User: The target is an LprI family lysozyme inhibitor protein from Pseudomonadota.

Target sequence: MFAQSDKSLNQTYGELRKQLPAAQQAVLKQSQLAWIKQRDSQCAREEADGYFVNLDCAVSLTDSRLEVLKERLRECASTGCEASKLGQ

Starting nanobody, numbered sequentially: QVQLVESGGGLVQAGGSLRLSCAASGSIDYILRMGWYRQAPGKQRELVAAIYSAGLTTYADSVKGRFTISRDNAKNTVYLQMNSLKPGDTAVYYCNLNAFSDDSLEDYWGQGTQVTVSS

Co-folded model of the target and the binder:
Amino acid sequence: MFAQSDKSLNQTYGELRKQLPAAQQAVLKQSQLAWIKQRDSQCAREEADGYFVNLDCAVSLTDSRLEVLKERLRECASTGCEASKLGQ
Amino acid sequence: QVQLVESGGGLVQAGGSLRLSCAASGSIDYILRMGWYRQAPGKQRELVAAIYSAGLTTYADSVKGRFTISRDNAKNTVYLQMNSLKPGDTAVYYCNLNAFSDDSLEDYWGQGTQVTVSS
């Protein structure tokens, strides 16, 4: 479940990156890194007796991000890439 | 550039144990996932185990309960403890790193280490 969501997200990220000029690629990278760190913070907790990951949280957030990137990719193919949306 | 150095493979009797190690070095911004894949003759490469940046671990069904993935973030090193080995575990095992390196998110692969389990 999570492995497939992660693979799909990373593949879509790569496809989107290829559609962008260098300045927009940098914005997308920063946004993706920030999102990854936020997902990890929201879905995982380090406690005294271990490290806990909420799998449903991780899958749900990853699938939601995948849909965001798919929408950006569709925009690049139609109305054009919108740089301000790549930072979200 | 990123380099992966694998170790720990070899020949072992069924029921035995091996521990694989893979150290990553080079220009690494952020590691999203470290893991192990394997490929037996005539088969496609398959995921064995992975550990993600959040700490989530995943395992192929065929190795659950027998294999344990772990990492040492200070050394950028991933380990695979393989217990209760079966002849069906015979394969070349590849270390995989999914990471941001400079400007792109890429998969990096080790050269592979042979694991042979005799019956």
């Amino acid at each position: 479940m999570f492995a497939q969501s992660d693979k799909s997200l990373n593949q879509t990220y790569g496809e989107l990156r290829k559609q962008l000029p260098a300045a927009q690629q940098a914005v997308l990278k920063q946004s993706q890194l920030a999102w990854i760190k936020q997902r990890d913070s929201q879905c995982a907790r380090e406690e005294a007796d271990g490290y806990f990951v909420n799998l449903d949280c991780a899958v749900s957030l990853t699938d939601s991000r995948l849909e965001v990137l798919k929408e950006r990719l569709r925009e690049c193919a139609s109305t054009g890439c919108e740089a301000s949306k790549l930072g979200q | 550039q990123v380099q992966l150095v694998e170790s720990g493979g070899g020949l072992v009797q069924a029921g035995g144990s091996l521990r694989l190690s893979c150290a990553a070095s080079g220009s690494i911004d952020y590691i999203l996932r470290m893991g192990w894949y394997r490929q037996a003759p005539g088969k496609q490469r398959e995921l064995v185990a992975a550990i993600y940046s959040a700490g989530l671990t995943t395992y192929a069904d065929s190795v659950k309960g027998r294999f344990t993935i772990s990492r040492d973030n200070a050394k950028n090193t991933v380990y695979l403890q393989m217990n209760s080995l079966k002849p069906g575990d015979t394969a070349v095992y590849y270390c995989n790193l999914n990471a941001f390196s400079d400007d792109s998110l890429e998969d990096y692969w080790g050269q592979g280490t042979q694991v042979t389990v005799s019956s």

All structures and binding effects here are computed, not measured.

Would Y52I+D103S change how the nanobody binds?

Expert: Yes, it is predicted to bind more weakly. Binder Y52 lies against target F2 and D6, and binder D103 makes a backbone hydrogen bond with target R17. The mutant has no reliable pose, and either edit could be responsible.

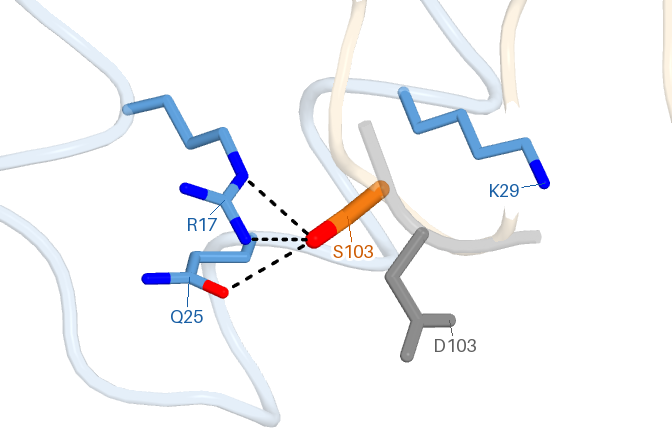
D103S near target R17, Q25 and K29, with the old side chain gray, the new orange and target residues blue. The close-ups each come from a single predicted structure, whose polar contacts are dashed; the text goes by what most predictions agree on, which may be fewer bonds.

User: Does S53T+L105M hold the target as well as the starting design?

Expert: Yes, about as well in the prediction. Threonine keeps serine's hydrogen bond to target D40 and adds target R39, while methionine extends leucine's contact with target N10 to Y13. These additions bring no clear gain, so neither edit stays.

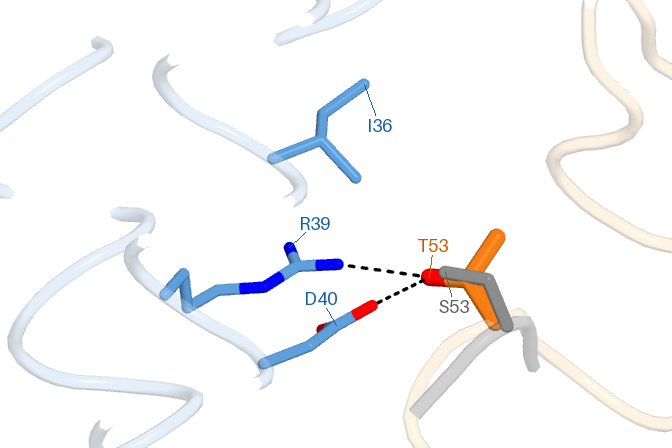
S53T near target I36, R39 and D40.

User: A54I would impair recognition. True?

Expert: Not true; predicted recognition improves greatly. In CDR2, alanine only grazes the target, whereas isoleucine nestles against target F2, D40, C43 and V53, with a backbone hydrogen bond to target Y51. The larger nonpolar group probably fills an underused pocket. This becomes the working design.

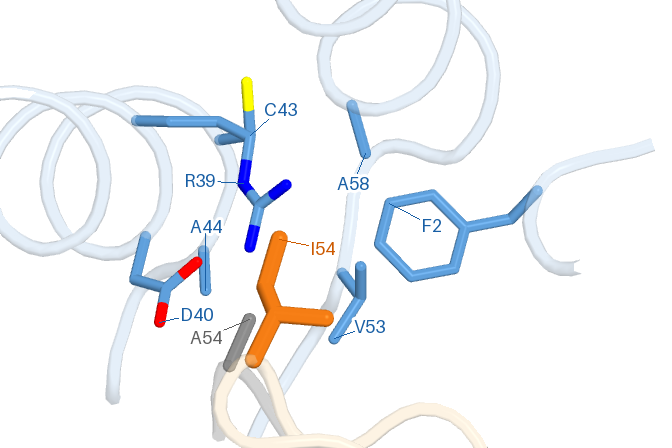
A54I among target F2, D40, C43 and V53.

User: Does Y30F+L56F bring stronger binding than the working design?

Expert: Yes, stronger binding is predicted. Binder F30 in CDR1 keeps tyrosine's contacts with target L33, I36 and K37, so the hydroxyl seems dispensable. Binder F56 still touches target F2 and trades target V53 for L55. Both rings suit these greasy surfaces, though their contributions cannot be separated. Both join the working design.

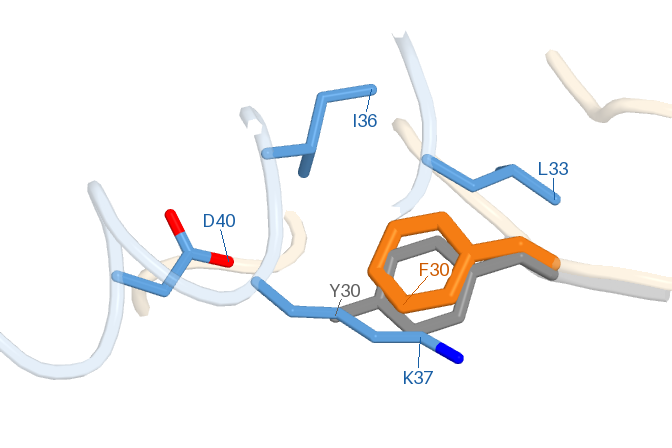
Y30F near target L33, I36 and K37.

User: What's the binding verdict on I54N?

Expert: Unfavorable: much weaker predicted binding. Asparagine still meets target F2 and D40 but loses C43, V53 and the backbone bond to Y51. It is close to isoleucine in size, so its polarity is the likely problem.

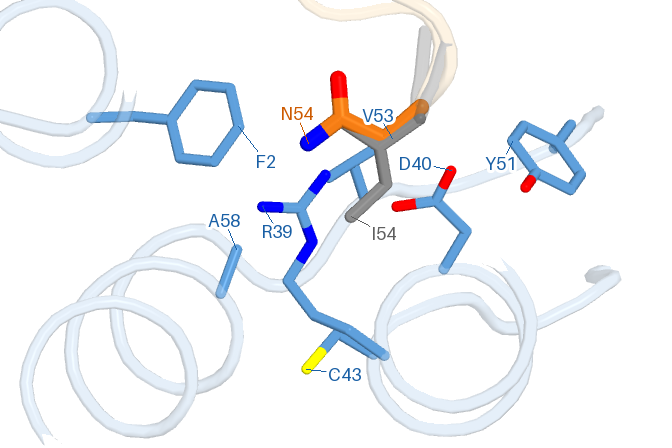
I54N near target F2, D40, C43 and V53.

User: Would I54A+N98L make any difference to binding?

Expert: Yes, the mutant is expected to bind far more weakly. Alanine keeps the backbone bond to target Y51 but gives up isoleucine's packing. At binder position 98, leucine only skims target N10, as asparagine does. The emptied pocket is the likelier cause, though this pair cannot establish that.

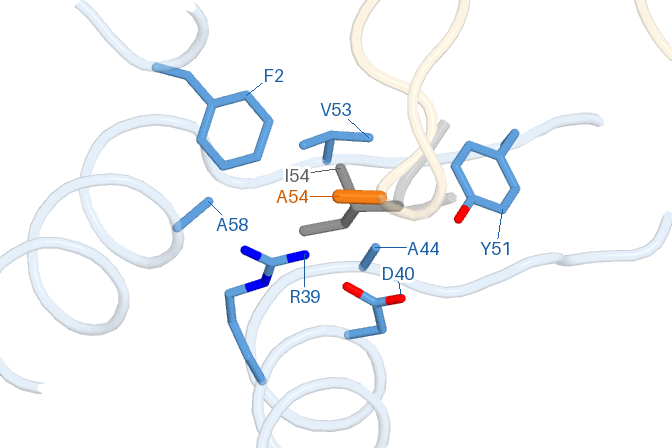
I54A near target F2, D40, Y51 and V53.

User: With Y52N, does the binder hold on as well as before?

Expert: No, its predicted hold is far weaker, and it cannot be placed reliably. In the working design, the tyrosine covers target F2, A3 and D6. A small amide probably cannot replace that broad ring.

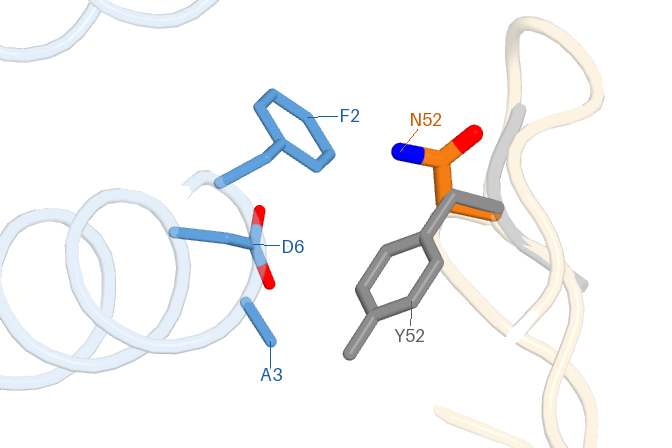
Y52N laid onto the earlier pose, near target F2, A3 and D6.

User: Is it true that D102V would impair recognition?

Expert: Not true; modelled recognition stays steady. This CDR3 residue makes a backbone hydrogen bond with target K29, which survives with valine, so the acidic side chain appears unnecessary. The working design keeps D102.

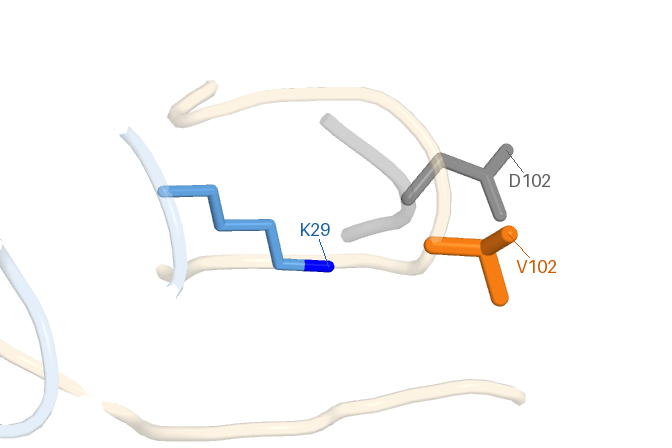
D102V beside target K29.

User: Does S53F+F56D strengthen binding?

Expert: No, predicted binding weakens sharply, with no trustworthy pose. Phenylalanine removes the hydroxyl that bonds to target D40, and aspartate puts a charge where a ring meets target F2 and L55. Either could be damaging.

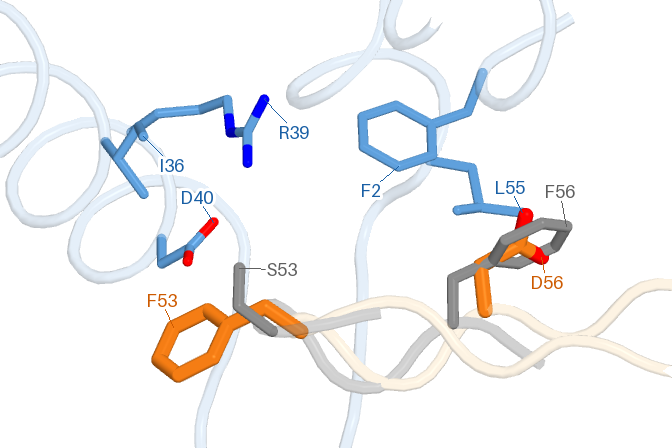
F56D and S53F near target F2, D40 and L55.

User: What's the verdict on Y52G?

Expert: Unfavorable: far weaker computed binding, again without a dependable pose. Glycine leaves no side chain to cover target F2, A3 and D6. Together with Y52N, this suggests that the tyrosine is an anchor.

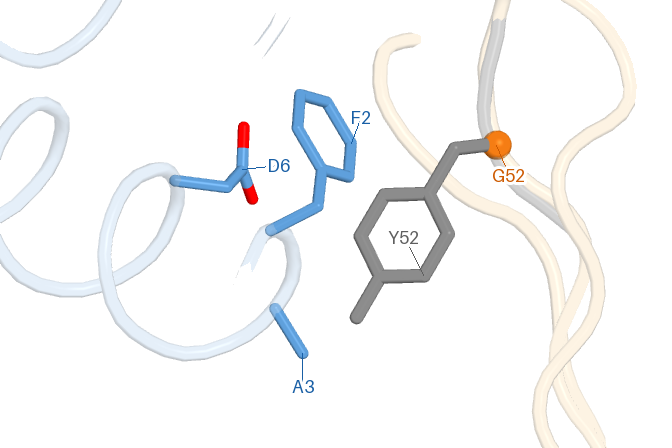
Y52G laid onto the earlier pose, near target F2, A3 and D6.

User: Would S101T bind any differently from the working design?

Expert: No, essentially no differently in the prediction. Neither serine nor threonine touches the target consistently, which probably explains the tolerance. The edit is not kept.

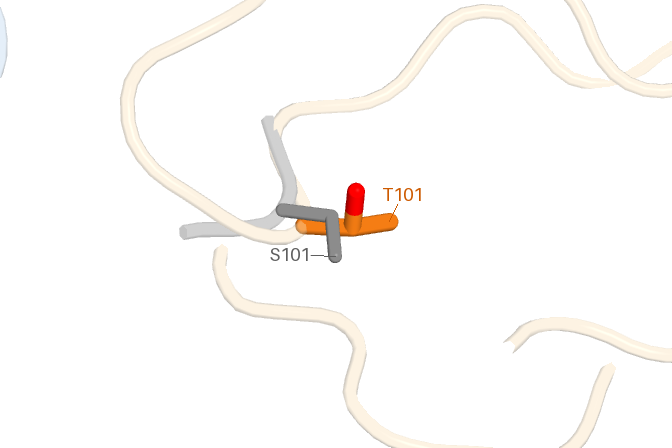
S101T, with no target residue close enough to draw.

User: Does I54A alone hold the target as well as the working design?

Expert: No, it is predicted to hold far less well. Alanine merely brushes the pocket, losing the close fit against target F2, D40, C43 and V53. New polar contacts, including a salt bridge from binder R33 to target D6, do not compensate. This reversal alone could account for the I54A+N98L result.

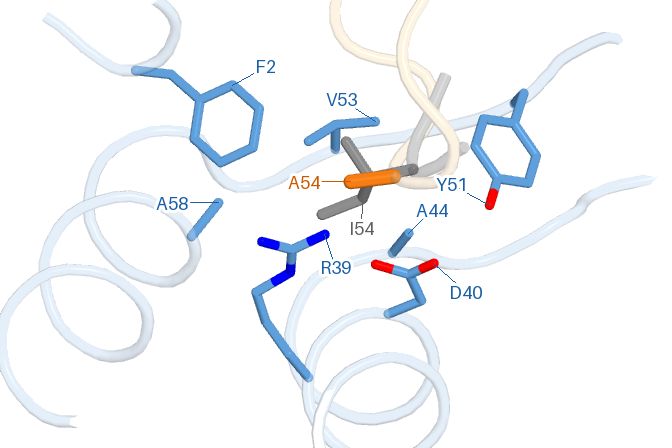
I54A near target F2, D40, Y51 and V53.

User: S53P+F56Y would impair recognition. True?

Expert: True, predicted recognition suffers badly. Proline loses serine's hydrogen bond to target D40 and may distort CDR2, while tyrosine keeps phenylalanine's contacts with target F2 and L55. Binder I54 also loses target C43. Proline is the likelier cause, but it is not tested alone.

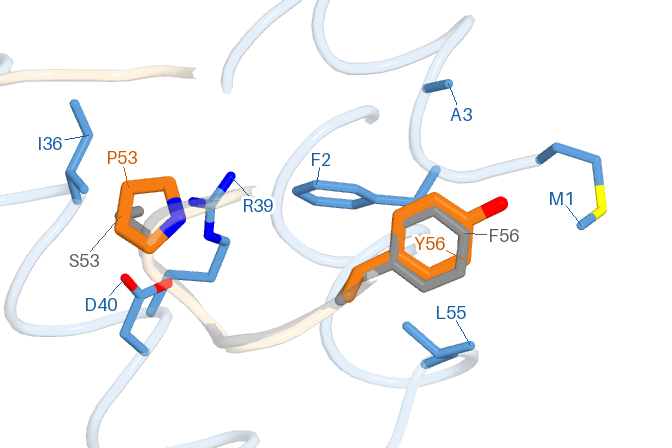
F56Y and S53P near target F2, D40 and L55.

User: Does I54V+S104D bring about stronger binding?

Expert: Yes, binding is predicted to strengthen. Valine loses target C43 but retains F2, D40, V53 and the backbone bond to Y51. Binder S104 already rests against target R17, and aspartate adds a salt bridge there. That charge pairing plausibly helps, though neither edit is isolated. Both enter the working design.

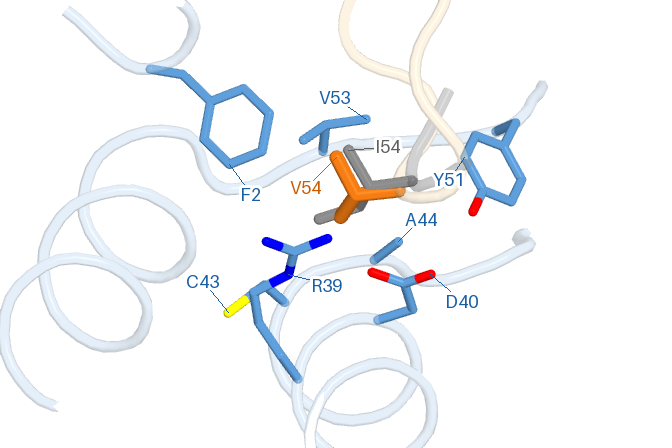
I54V among target F2, D40, C43 and V53.

User: What's the binding verdict on G55V+D103E?

Expert: Unfavorable: much weaker modelled binding. Valine presses on target Y51, which glycine only skims, and glutamate reaches target Q25 and A26, where aspartate has no lasting contact. Meanwhile, binder F30 loses target I36 and K37. The added bulk may shift the whole binder.

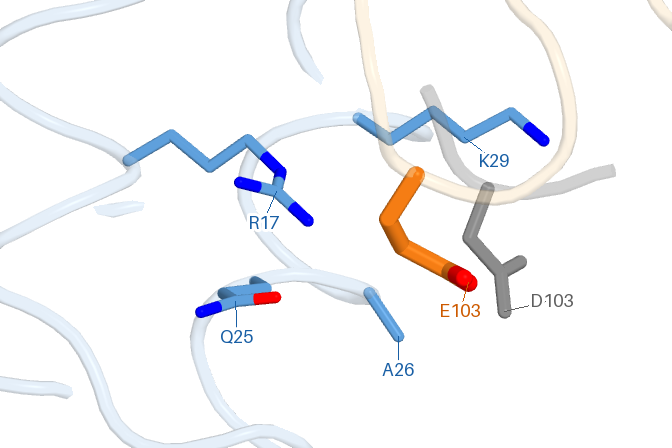
D103E near target R17, Q25, A26 and K29.

User: Would F30E+L32F alter binding?

Expert: Yes, it is predicted to be far weaker. Glutamate keeps target L33, loses I36 and K37, and sits near the like-charged target D40. Binder F32 extends leucine's contact with target I36 to D6 and N10. Charge repulsion and crowding are both plausible causes.

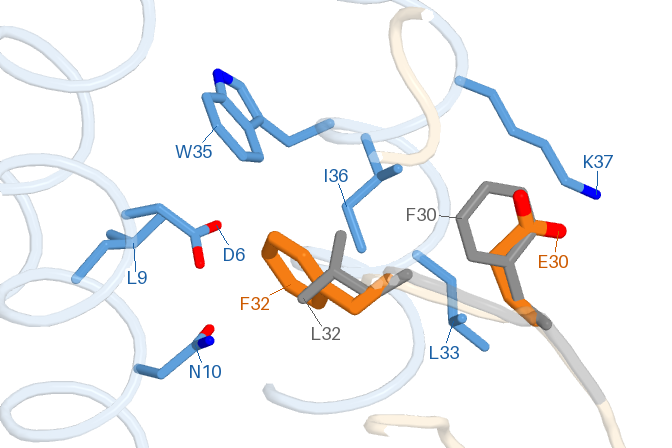
L32F and F30E near target D6, N10, L33 and I36.

User: Does G55L+D104Y hold on as well as the working design?

Expert: No, its expected hold is much weaker. Tyrosine still touches target R17 but forfeits the salt bridge. Leucine, replacing glycine, leans on target A44 and Y51, while neighboring binder V54 loses target V53 and its bond to Y51. Either edit may contribute.

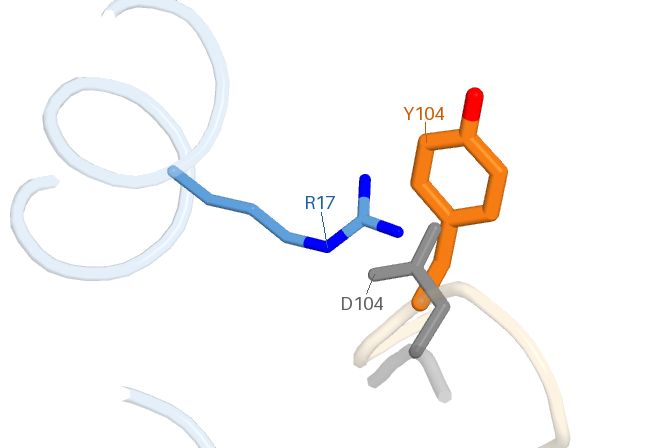
D104Y beside target R17.

User: F30V would impair recognition. True?

Expert: Not true; predicted recognition is about the same. Valine keeps target L33 but loses I36 and K37, while new contacts appear elsewhere, including binder S53 with target R39. The ring seems optional, so lost packing alone probably doesn't explain F30E+L32F. The working design retains F30.

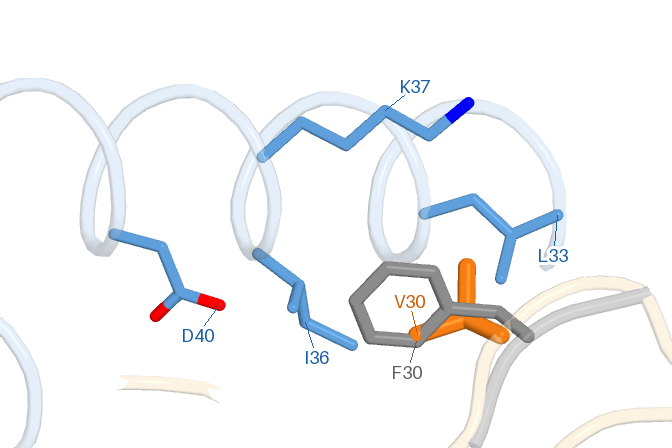
F30V near target L33, I36 and K37.

User: Does L32Y+D103N give stronger binding?

Expert: No, computed binding weakens. Tyrosine keeps leucine's contact with target I36 and adds hydrogen bonds to target D6 and R39, while binder Y52 loses target A3. Neither residue at binder position 103 makes a lasting contact. The contacts don't clearly explain the decline.

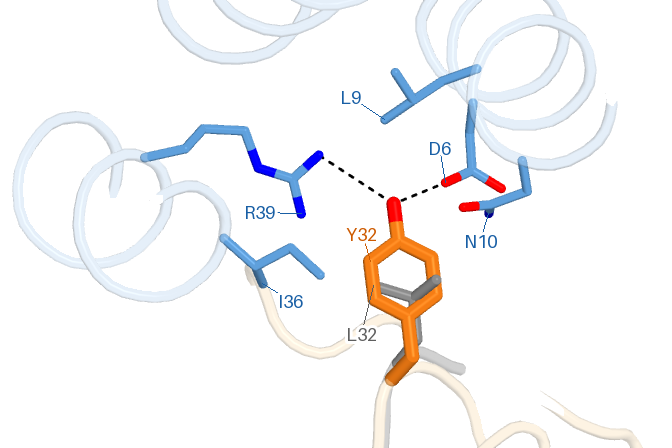
L32Y near target D6, I36 and R39.

User: Which design is best overall, and what does this target want?

Expert: The best carries Y30F+A54V+L56F+S104D. It has a confidently modelled interface and far stronger predicted binding than the start.

Final sequence: QVQLVESGGGLVQAGGSLRLSCAASGSIDFILRMGWYRQAPGKQRELVAAIYSVGFTTYADSVKGRFTISRDNAKNTVYLQMNSLKPGDTAVYYCNLNAFSDDDLEDYWGQGTQVTVSS

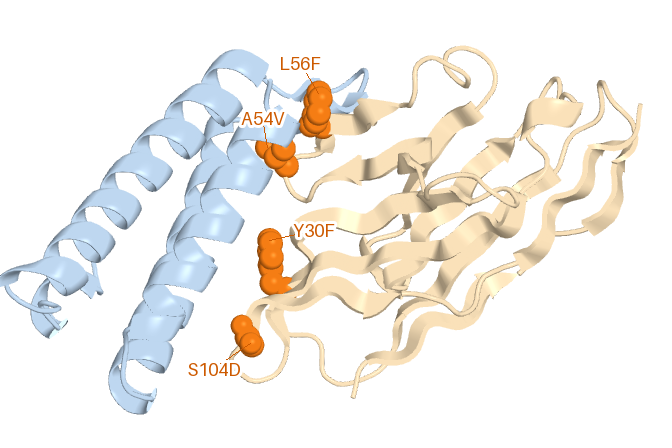
The final complex, target pale blue and binder pale orange, with side chains that differ from the start as orange spheres.

The predictions favor a CDR2 fitted around target F2, with tyrosine at binder position 52, branched nonpolar isoleucine or valine at 54, and phenylalanine at 56. A small hydroxyl residue at binder 53 suits target D40.

On the target's L33 and I36 surface, they favor nonpolar residues at binder 30 and 32. Binder F100 also sits there and binder D29 pairs with target K29, though neither is varied. Aspartate at binder 104 complements target R17, while binder 101 and 102 tolerate the edits tried.

The clearest things to avoid on the binder are small replacements for Y52 and alanine or asparagine at 54. Paired edits also caution against proline or phenylalanine at 53, bulk at 55, aromatic rings at 32, and acidic residues at 30 or 56.